Engineer: The target is Endonuclease I, possibly just one domain of it: MEAYDAIKSILPRGAIIEYEPEKLKYVISYEYKPDFVVTLKDGRKIYIETKGAGRQFDDAVRRKMVAVKDQHPDKDIRIIFYRDADFGRRKKNGLKTRQSDWASKVGFPFTIREYKEDWFN

The starting design is a 66-residue minibinder: QMTEEEKEMQELKYNTARQFAKFLVKQGNLEGAITVLEQYLQNPQNIPEEYKQKAKEFLEEVKALQ

Predicted complex (target, then binder):
Amino acid sequence: MEAYDAIKSILPRGAIIEYEPEKLKYVISYEYKPDFVVTLKDGRKIYIETKGAGRQFDDAVRRKMVAVKDQHPDKDIRIIFYRDADFGRRKKNGLKTRQSDWASKVGFPFTIREYKEDWFN
Amino acid sequence: QMTEEEKEMQELKYNTARQFAKFLVKQGNLEGAITVLEQYLQNPQNIPEEYKQKAKEFLEEVKALQ
């Protein structure tokens, strides 16, 4: 509030000062590079992301994956996990979220360790 | 020194590239298999020497089938 009072004291007549009256949205763009792109004989592309656990699957990584999916709904992005690890805080039931639960909830097709043969039909 | 998590990620990346390349060879898509192995080898991350050598060998085997 000190800055508010300082500015107010020097305003010309008829000017007003308001504290936090509006929000201005801004955007910073980043690029995502999937680990593999598989191009099928019919020309379809499948974008493959491999994911480990721990720091390799932190909140920032998860937010990035969700943002990429939301902004590119026409891209077929799939995840291969090293294992179905727990992450984050324990829920009320005493269990942590599994990576498979997260992928299902967000809507990523996924496997553990291996691709599914039907991914390329 | 790589952490356990980094070792797991490197193993997964190699095994994924190997699995896709083997599948694509089985389907007769040699160009696709070459592309996947090259994508793996072009990664600027430190690829463990064992996986790098194995991937290069597999790439040469696939090229020889053309």

How does it sit?

Analyst: All structures and binding effects here are computed, not measured. The binder's first helix lays Leu12, Thr16, Phe20 and Phe23 along a largely hydrophobic target surface that includes Phe36, Ile80, Tyr115 and Phe120. Binder Glu8 and Lys13 form salt bridges with target Arg83 and Asp35. From the second helix, Gln39 hydrogen-bonds to the backbone of target Val37.

Engineer: Describe how the E8D variant binds compared with the starting design.

Analyst: Predicted binding is about the same, so the mutation is dropped. The shorter acid gives up the salt bridge to target Arg83 but adds a hydrogen bond to Tyr82, perhaps an even trade.

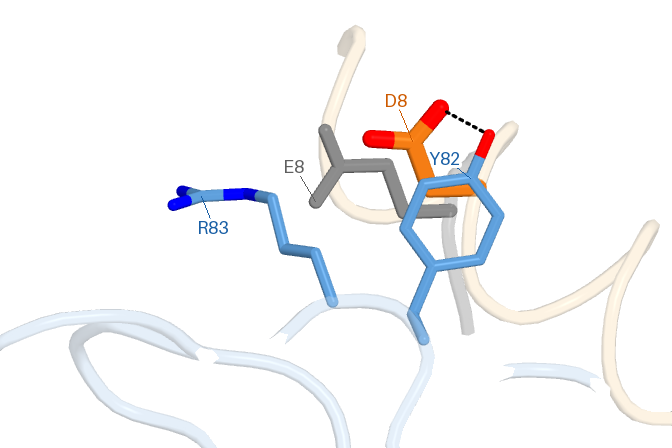
E8D beside target Tyr82 and Arg83, with the old side chain gray, the new one orange and target residues blue. These views use one predicted model apiece and draw its polar contacts as dashes; the text goes by what most predictions agree on, which may be fewer bonds.

Engineer: Does F20I leave binding better or worse?

Analyst: Better, by prediction, and this becomes the parent sequence for the next step. Isoleucine keeps target Tyr115 and Phe120 but no longer reaches Val38, Ile48 or Ile80. Lost contacts don't explain a gain, though a smaller hydrophobic side chain may let the helix settle more comfortably.

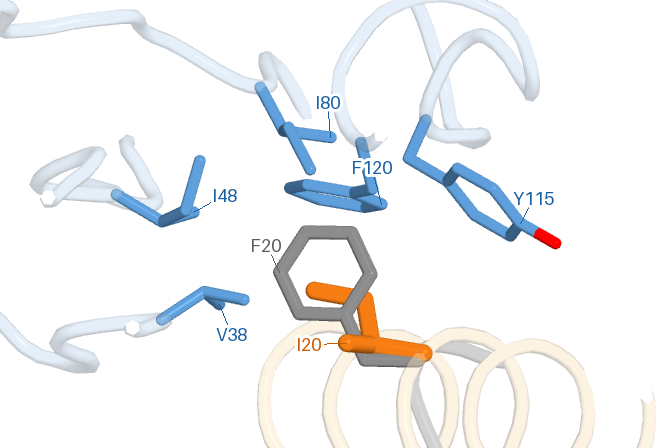
F20I with target Val38, Ile48, Ile80, Tyr115 and Phe120.

Engineer: What's Q19W/I20W likely to do?

Analyst: Likely diminish binding, so the parent sequence stays. Trp19 spreads across target Tyr115 through Glu117 and Phe120, while Trp20 reaches Val38 and Ile48. However, binder Leu12 loses target Arg113, and binder Phe23 loses Tyr115. Two large rings may displace their neighbors, but neither can be blamed individually.

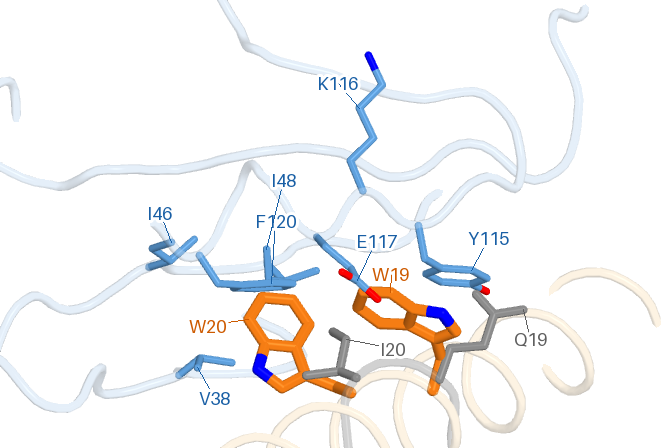
Q19W/I20W among target Val38, Ile48, Tyr115, Glu117 and Phe120.

Engineer: How does the M9L variant compare with the parent sequence?

Analyst: It is predicted to bind more tightly and is carried forward. Leucine touches the same target residues as methionine: Thr50, Lys51 and Gln56. The contacts offer no explanation, although a less flexible side chain may cost less to hold in place.

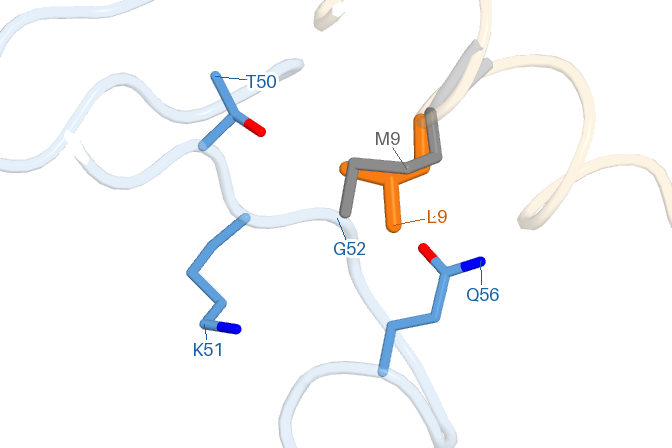
M9L against target Thr50, Lys51 and Gln56.

Engineer: Tell me whether E5N/A17F makes binding better or worse.

Analyst: Much worse in the model, and we discard it. Asn5 keeps the backbone hydrogen bond to target Gln56, and Phe17 rests on target Phe36 as alanine did. Binder Val36 loses its hold on that ring, so crowding is plausible, but removing the charge at position 5 could also matter.

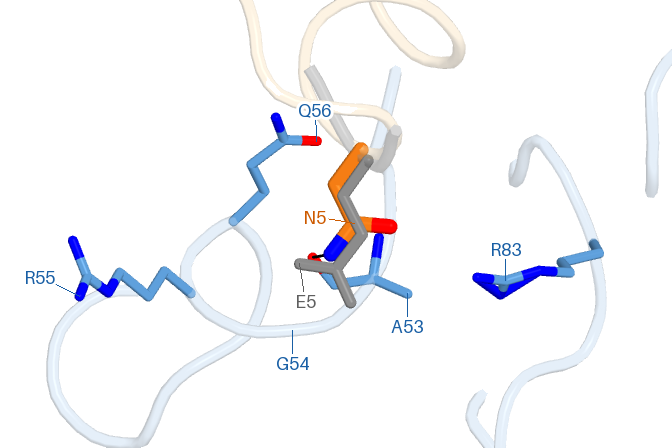
E5N near target Ala53, Gln56 and Arg83.

Engineer: What should E11P do to binding?

Analyst: Probably diminish it sharply, so it is rejected. Glu11 packs against and hydrogen-bonds to target Tyr82, and proline does neither. Proline also lacks the backbone NH a helix needs. Distortion could explain why binder Glu8, Leu9 and Leu12 lose target Arg83, Thr50 and Phe81, respectively.

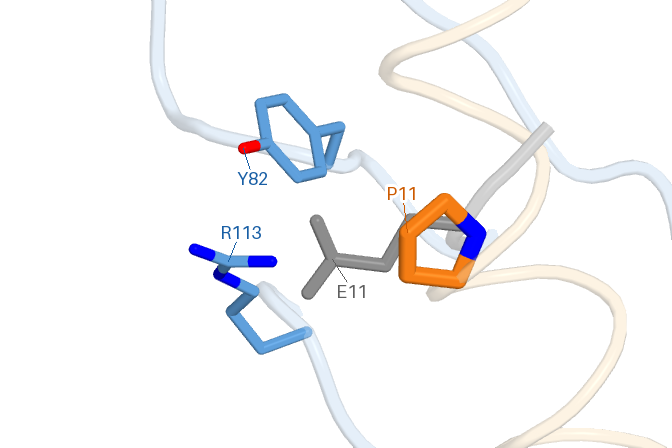
E11P with target Tyr82 and Arg113.

Engineer: Describe binding with F23L.

Analyst: It is predicted to be about equal to that of the parent sequence, which stays. Leucine loses target Glu117 but still covers Tyr115 and Phe120, and binder Glu11 gains a salt bridge to target Arg113. An aromatic ring seems dispensable at position 23.

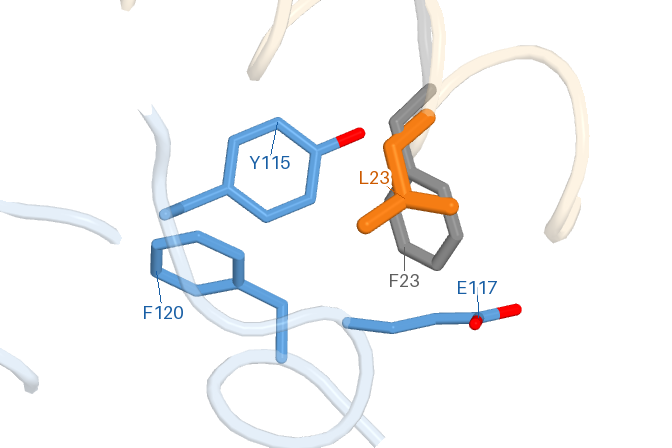
F23L beside target Tyr115, Glu117 and Phe120.

Engineer: Is I20Q better or worse?

Analyst: Far worse, as computed, so isoleucine remains. Glutamine touches the same target rings, Tyr115 and Phe120. The likely difference is chemical: covering a polar amide costs it water without supplying hydrogen-bond partners in return.

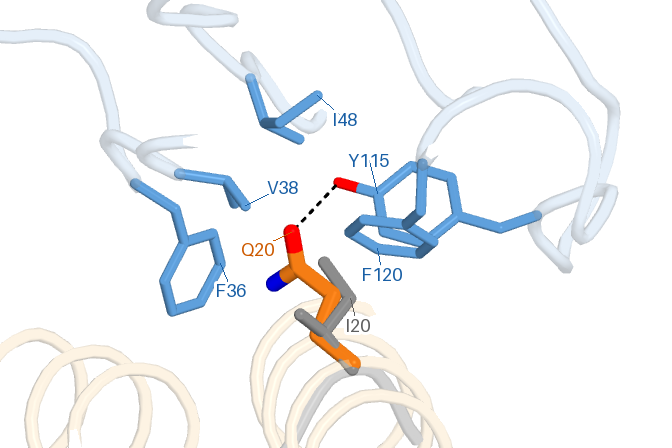
I20Q among target Phe36, Val38, Tyr115 and Phe120.

Engineer: What's F23R/L24F likely to do?

Analyst: Likely enhance binding, and both mutations join the parent sequence. Arginine's long stem still lies against target Tyr115 and Phe120, while its charged tip pairs with Glu117. Phe24 reaches target Val38, whereas leucine had no lasting contact. Either or both could supply the gain.

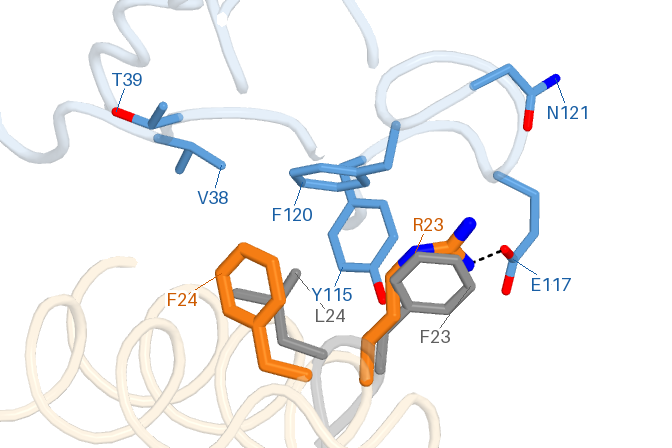
F23R/L24F with target Val38, Tyr115, Glu117 and Phe120.

Engineer: How does Q19V/Q39L compare with the parent sequence?

Analyst: It is expected to bind more weakly and is set aside. Val19 sits against target Tyr115, which glutamine only grazed, but binder Ile20 and Arg23 lose that ring. Leu39 gives up both the packing on target Phe36 and the hydrogen bond to Val37's backbone, which its side chain cannot make. The cost could come from either site.

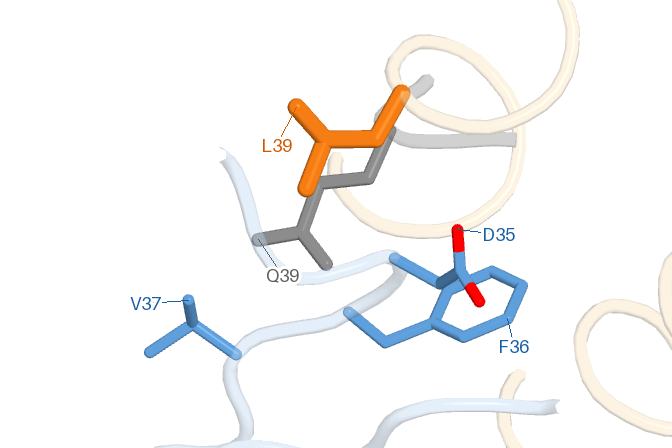
Q39L beside target Asp35, Phe36 and Val37.

Engineer: Does L12E/V36M leave binding better or worse?

Analyst: Much worse by prediction, so neither is kept. Leu12 nestles among target Thr50, Ile80, Phe81, Tyr82 and Arg113. Glutamate loses Phe81 and puts a charge into that largely nonpolar setting without forming a salt bridge. That is my main suspect, but binder Met36, which adds target Val38 to its Phe36 contact, changes too.

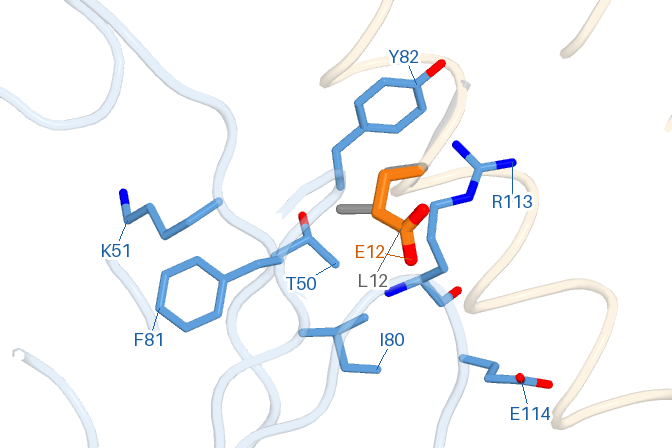
L12E among target Thr50, Ile80, Phe81, Tyr82 and Arg113.

Engineer: What is K13R likely to do?

Analyst: Likely diminish binding, so lysine stays at this step. Arginine preserves the salt bridge to target Asp35 and the hydrogen bond to Thr50, and adds packing against Asp35 and Phe36. Those contacts don't account for the decline.

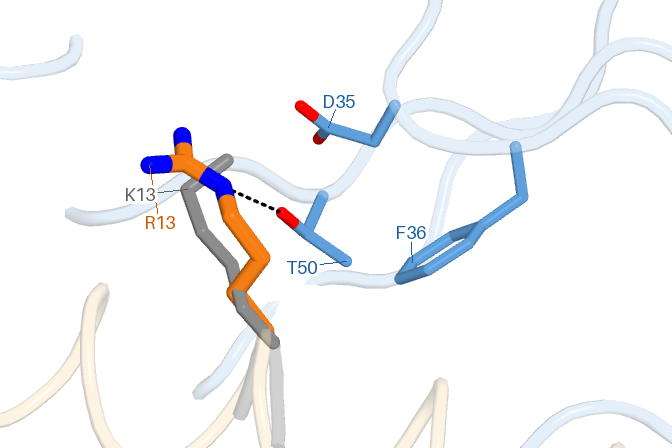
K13R with target Asp35, Phe36 and Thr50.

Engineer: Describe how the Q39N/P44I variant binds.

Analyst: More weakly than the parent sequence in the model, and it is dropped. Asparagine keeps the amide but is one carbon shorter, and loses target Phe36 and the Val37 backbone. Ile44, in a binder loop, newly touches target Asp35. Lost reach may be the problem, though replacing proline could also loosen the loop.

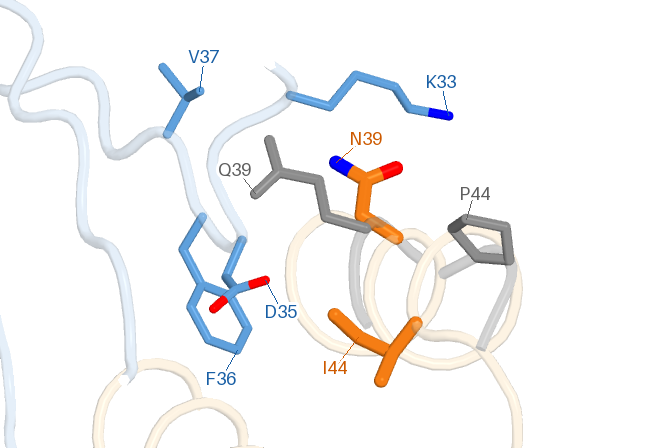
Q39N/P44I near target Asp35, Phe36 and Val37.

Engineer: Better or worse with K13R/G32V?

Analyst: Better, as predicted, and both are carried forward. Arg13 keeps the salt bridge to target Asp35 but lacks the Thr50 hydrogen bond. Since K13R alone does worse in the same parent sequence, G32V appears responsible, at least alongside arginine. Valine only brushes target Val38 and Thr39, but replacing glycine may steady the second helix. Binder Arg23 also gains hydrogen bonds to target Asn121 and Glu117's backbone, and binder Phe24 reaches target Phe120.

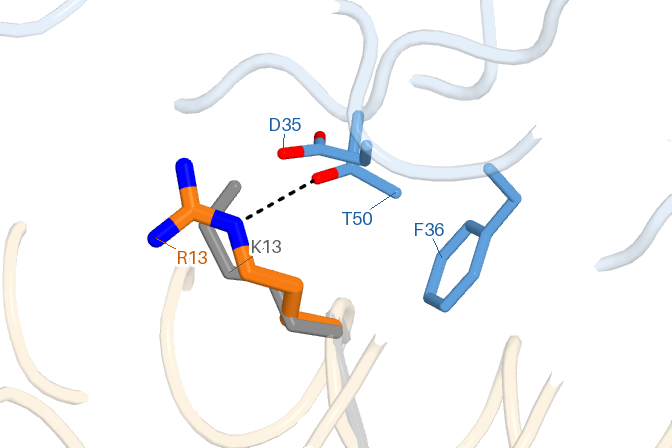
K13R beside target Asp35, Phe36 and Thr50.

Engineer: What's N29D/I47K likely to do?

Analyst: Likely enhance binding, and the pair enters the parent sequence. In a binder loop, Asn29 hardly meets target Lys41, whereas aspartate forms a salt bridge with it. Binder Phe24 also picks up target Leu40. Position 47 makes no lasting target contact either way, so the bridge is the clearer explanation, although it isn't tested alone.

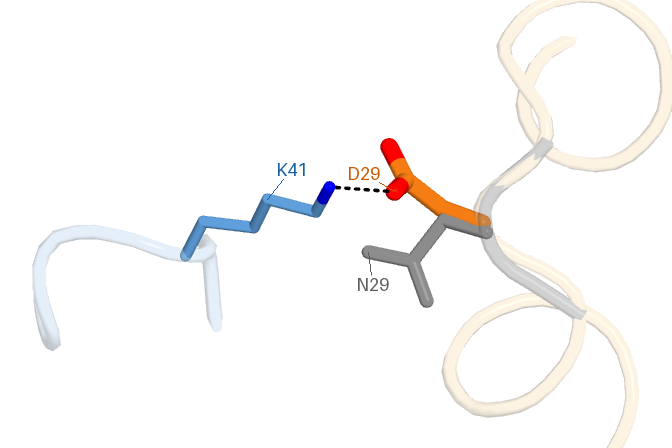
N29D with target Lys41.

Engineer: How does L9K/Q39F compare with the parent sequence?

Analyst: It is predicted to bind far more weakly and is rejected. Lys9 loses leucine's packing on target Thr50, Lys51 and Gln56, and brings a positive charge close to that lysine. Phe39 touches target Asp35 and Phe36 but forfeits the Val37 backbone hydrogen bond. Repulsion and the missing bond may both contribute.

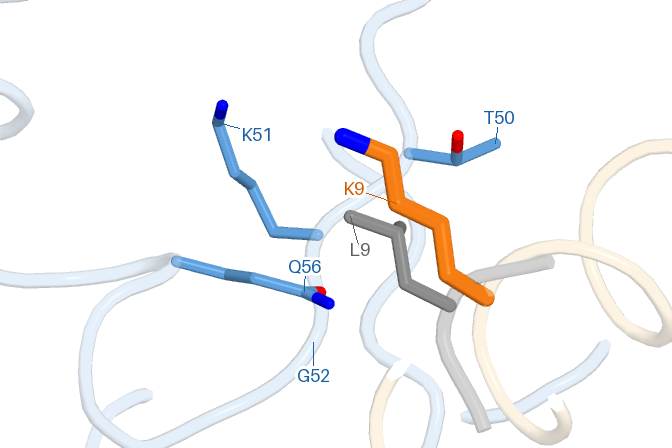
L9K near target Thr50, Lys51 and Gln56.

Engineer: Which design comes out best overall?

Analyst: The one carrying M9L/K13R/F20I/F23R/L24F/N29D/G32V/I47K, which has a confidently modelled interface and is predicted to bind far better than the start: QMTEEEKELQELRYNTARQIAKRFVKQGDLEVAITVLEQYLQNPQNKPEEYKQKAKEFLEEVKALQ

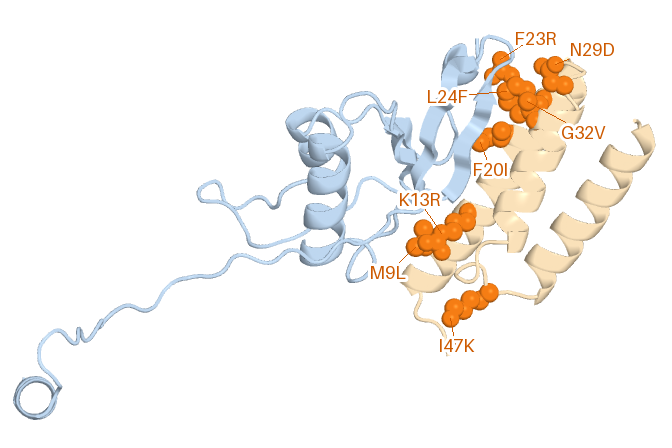
The final complex, with the target pale blue, the binder pale orange and side chains that differ from the start as orange spheres.

Engineer: So what does this target want from a binder?

Analyst: The predictions favor an unbroken first helix with compact hydrophobic side chains: binder Leu9 against target Thr50 and Lys51, Leu12 against Ile80 through Tyr82, and Ile20 against Tyr115 and Phe120. Binder Phe24 extends that surface to target Val38 and Leu40, and valine is preferred to glycine at binder position 32.

Around this core, the best design pairs binder Glu8 with target Arg83, Arg13 with Asp35, Arg23 with Glu117 and Asp29 with Lys41, though arginine itself shows no advantage over lysine at 13. Binder Glu11 hydrogen-bonds to target Tyr82, and binder Gln39 to the Val37 backbone. Every variant replacing that glutamine fares worse, although each carries a second mutation.

The clearest things to avoid are proline at binder position 11 and a polar amide at 20. Paired mutations also argue against charges at 9 and 12, and extra bulk at 17, 19 and 20. More contacts alone do not mean better predicted binding.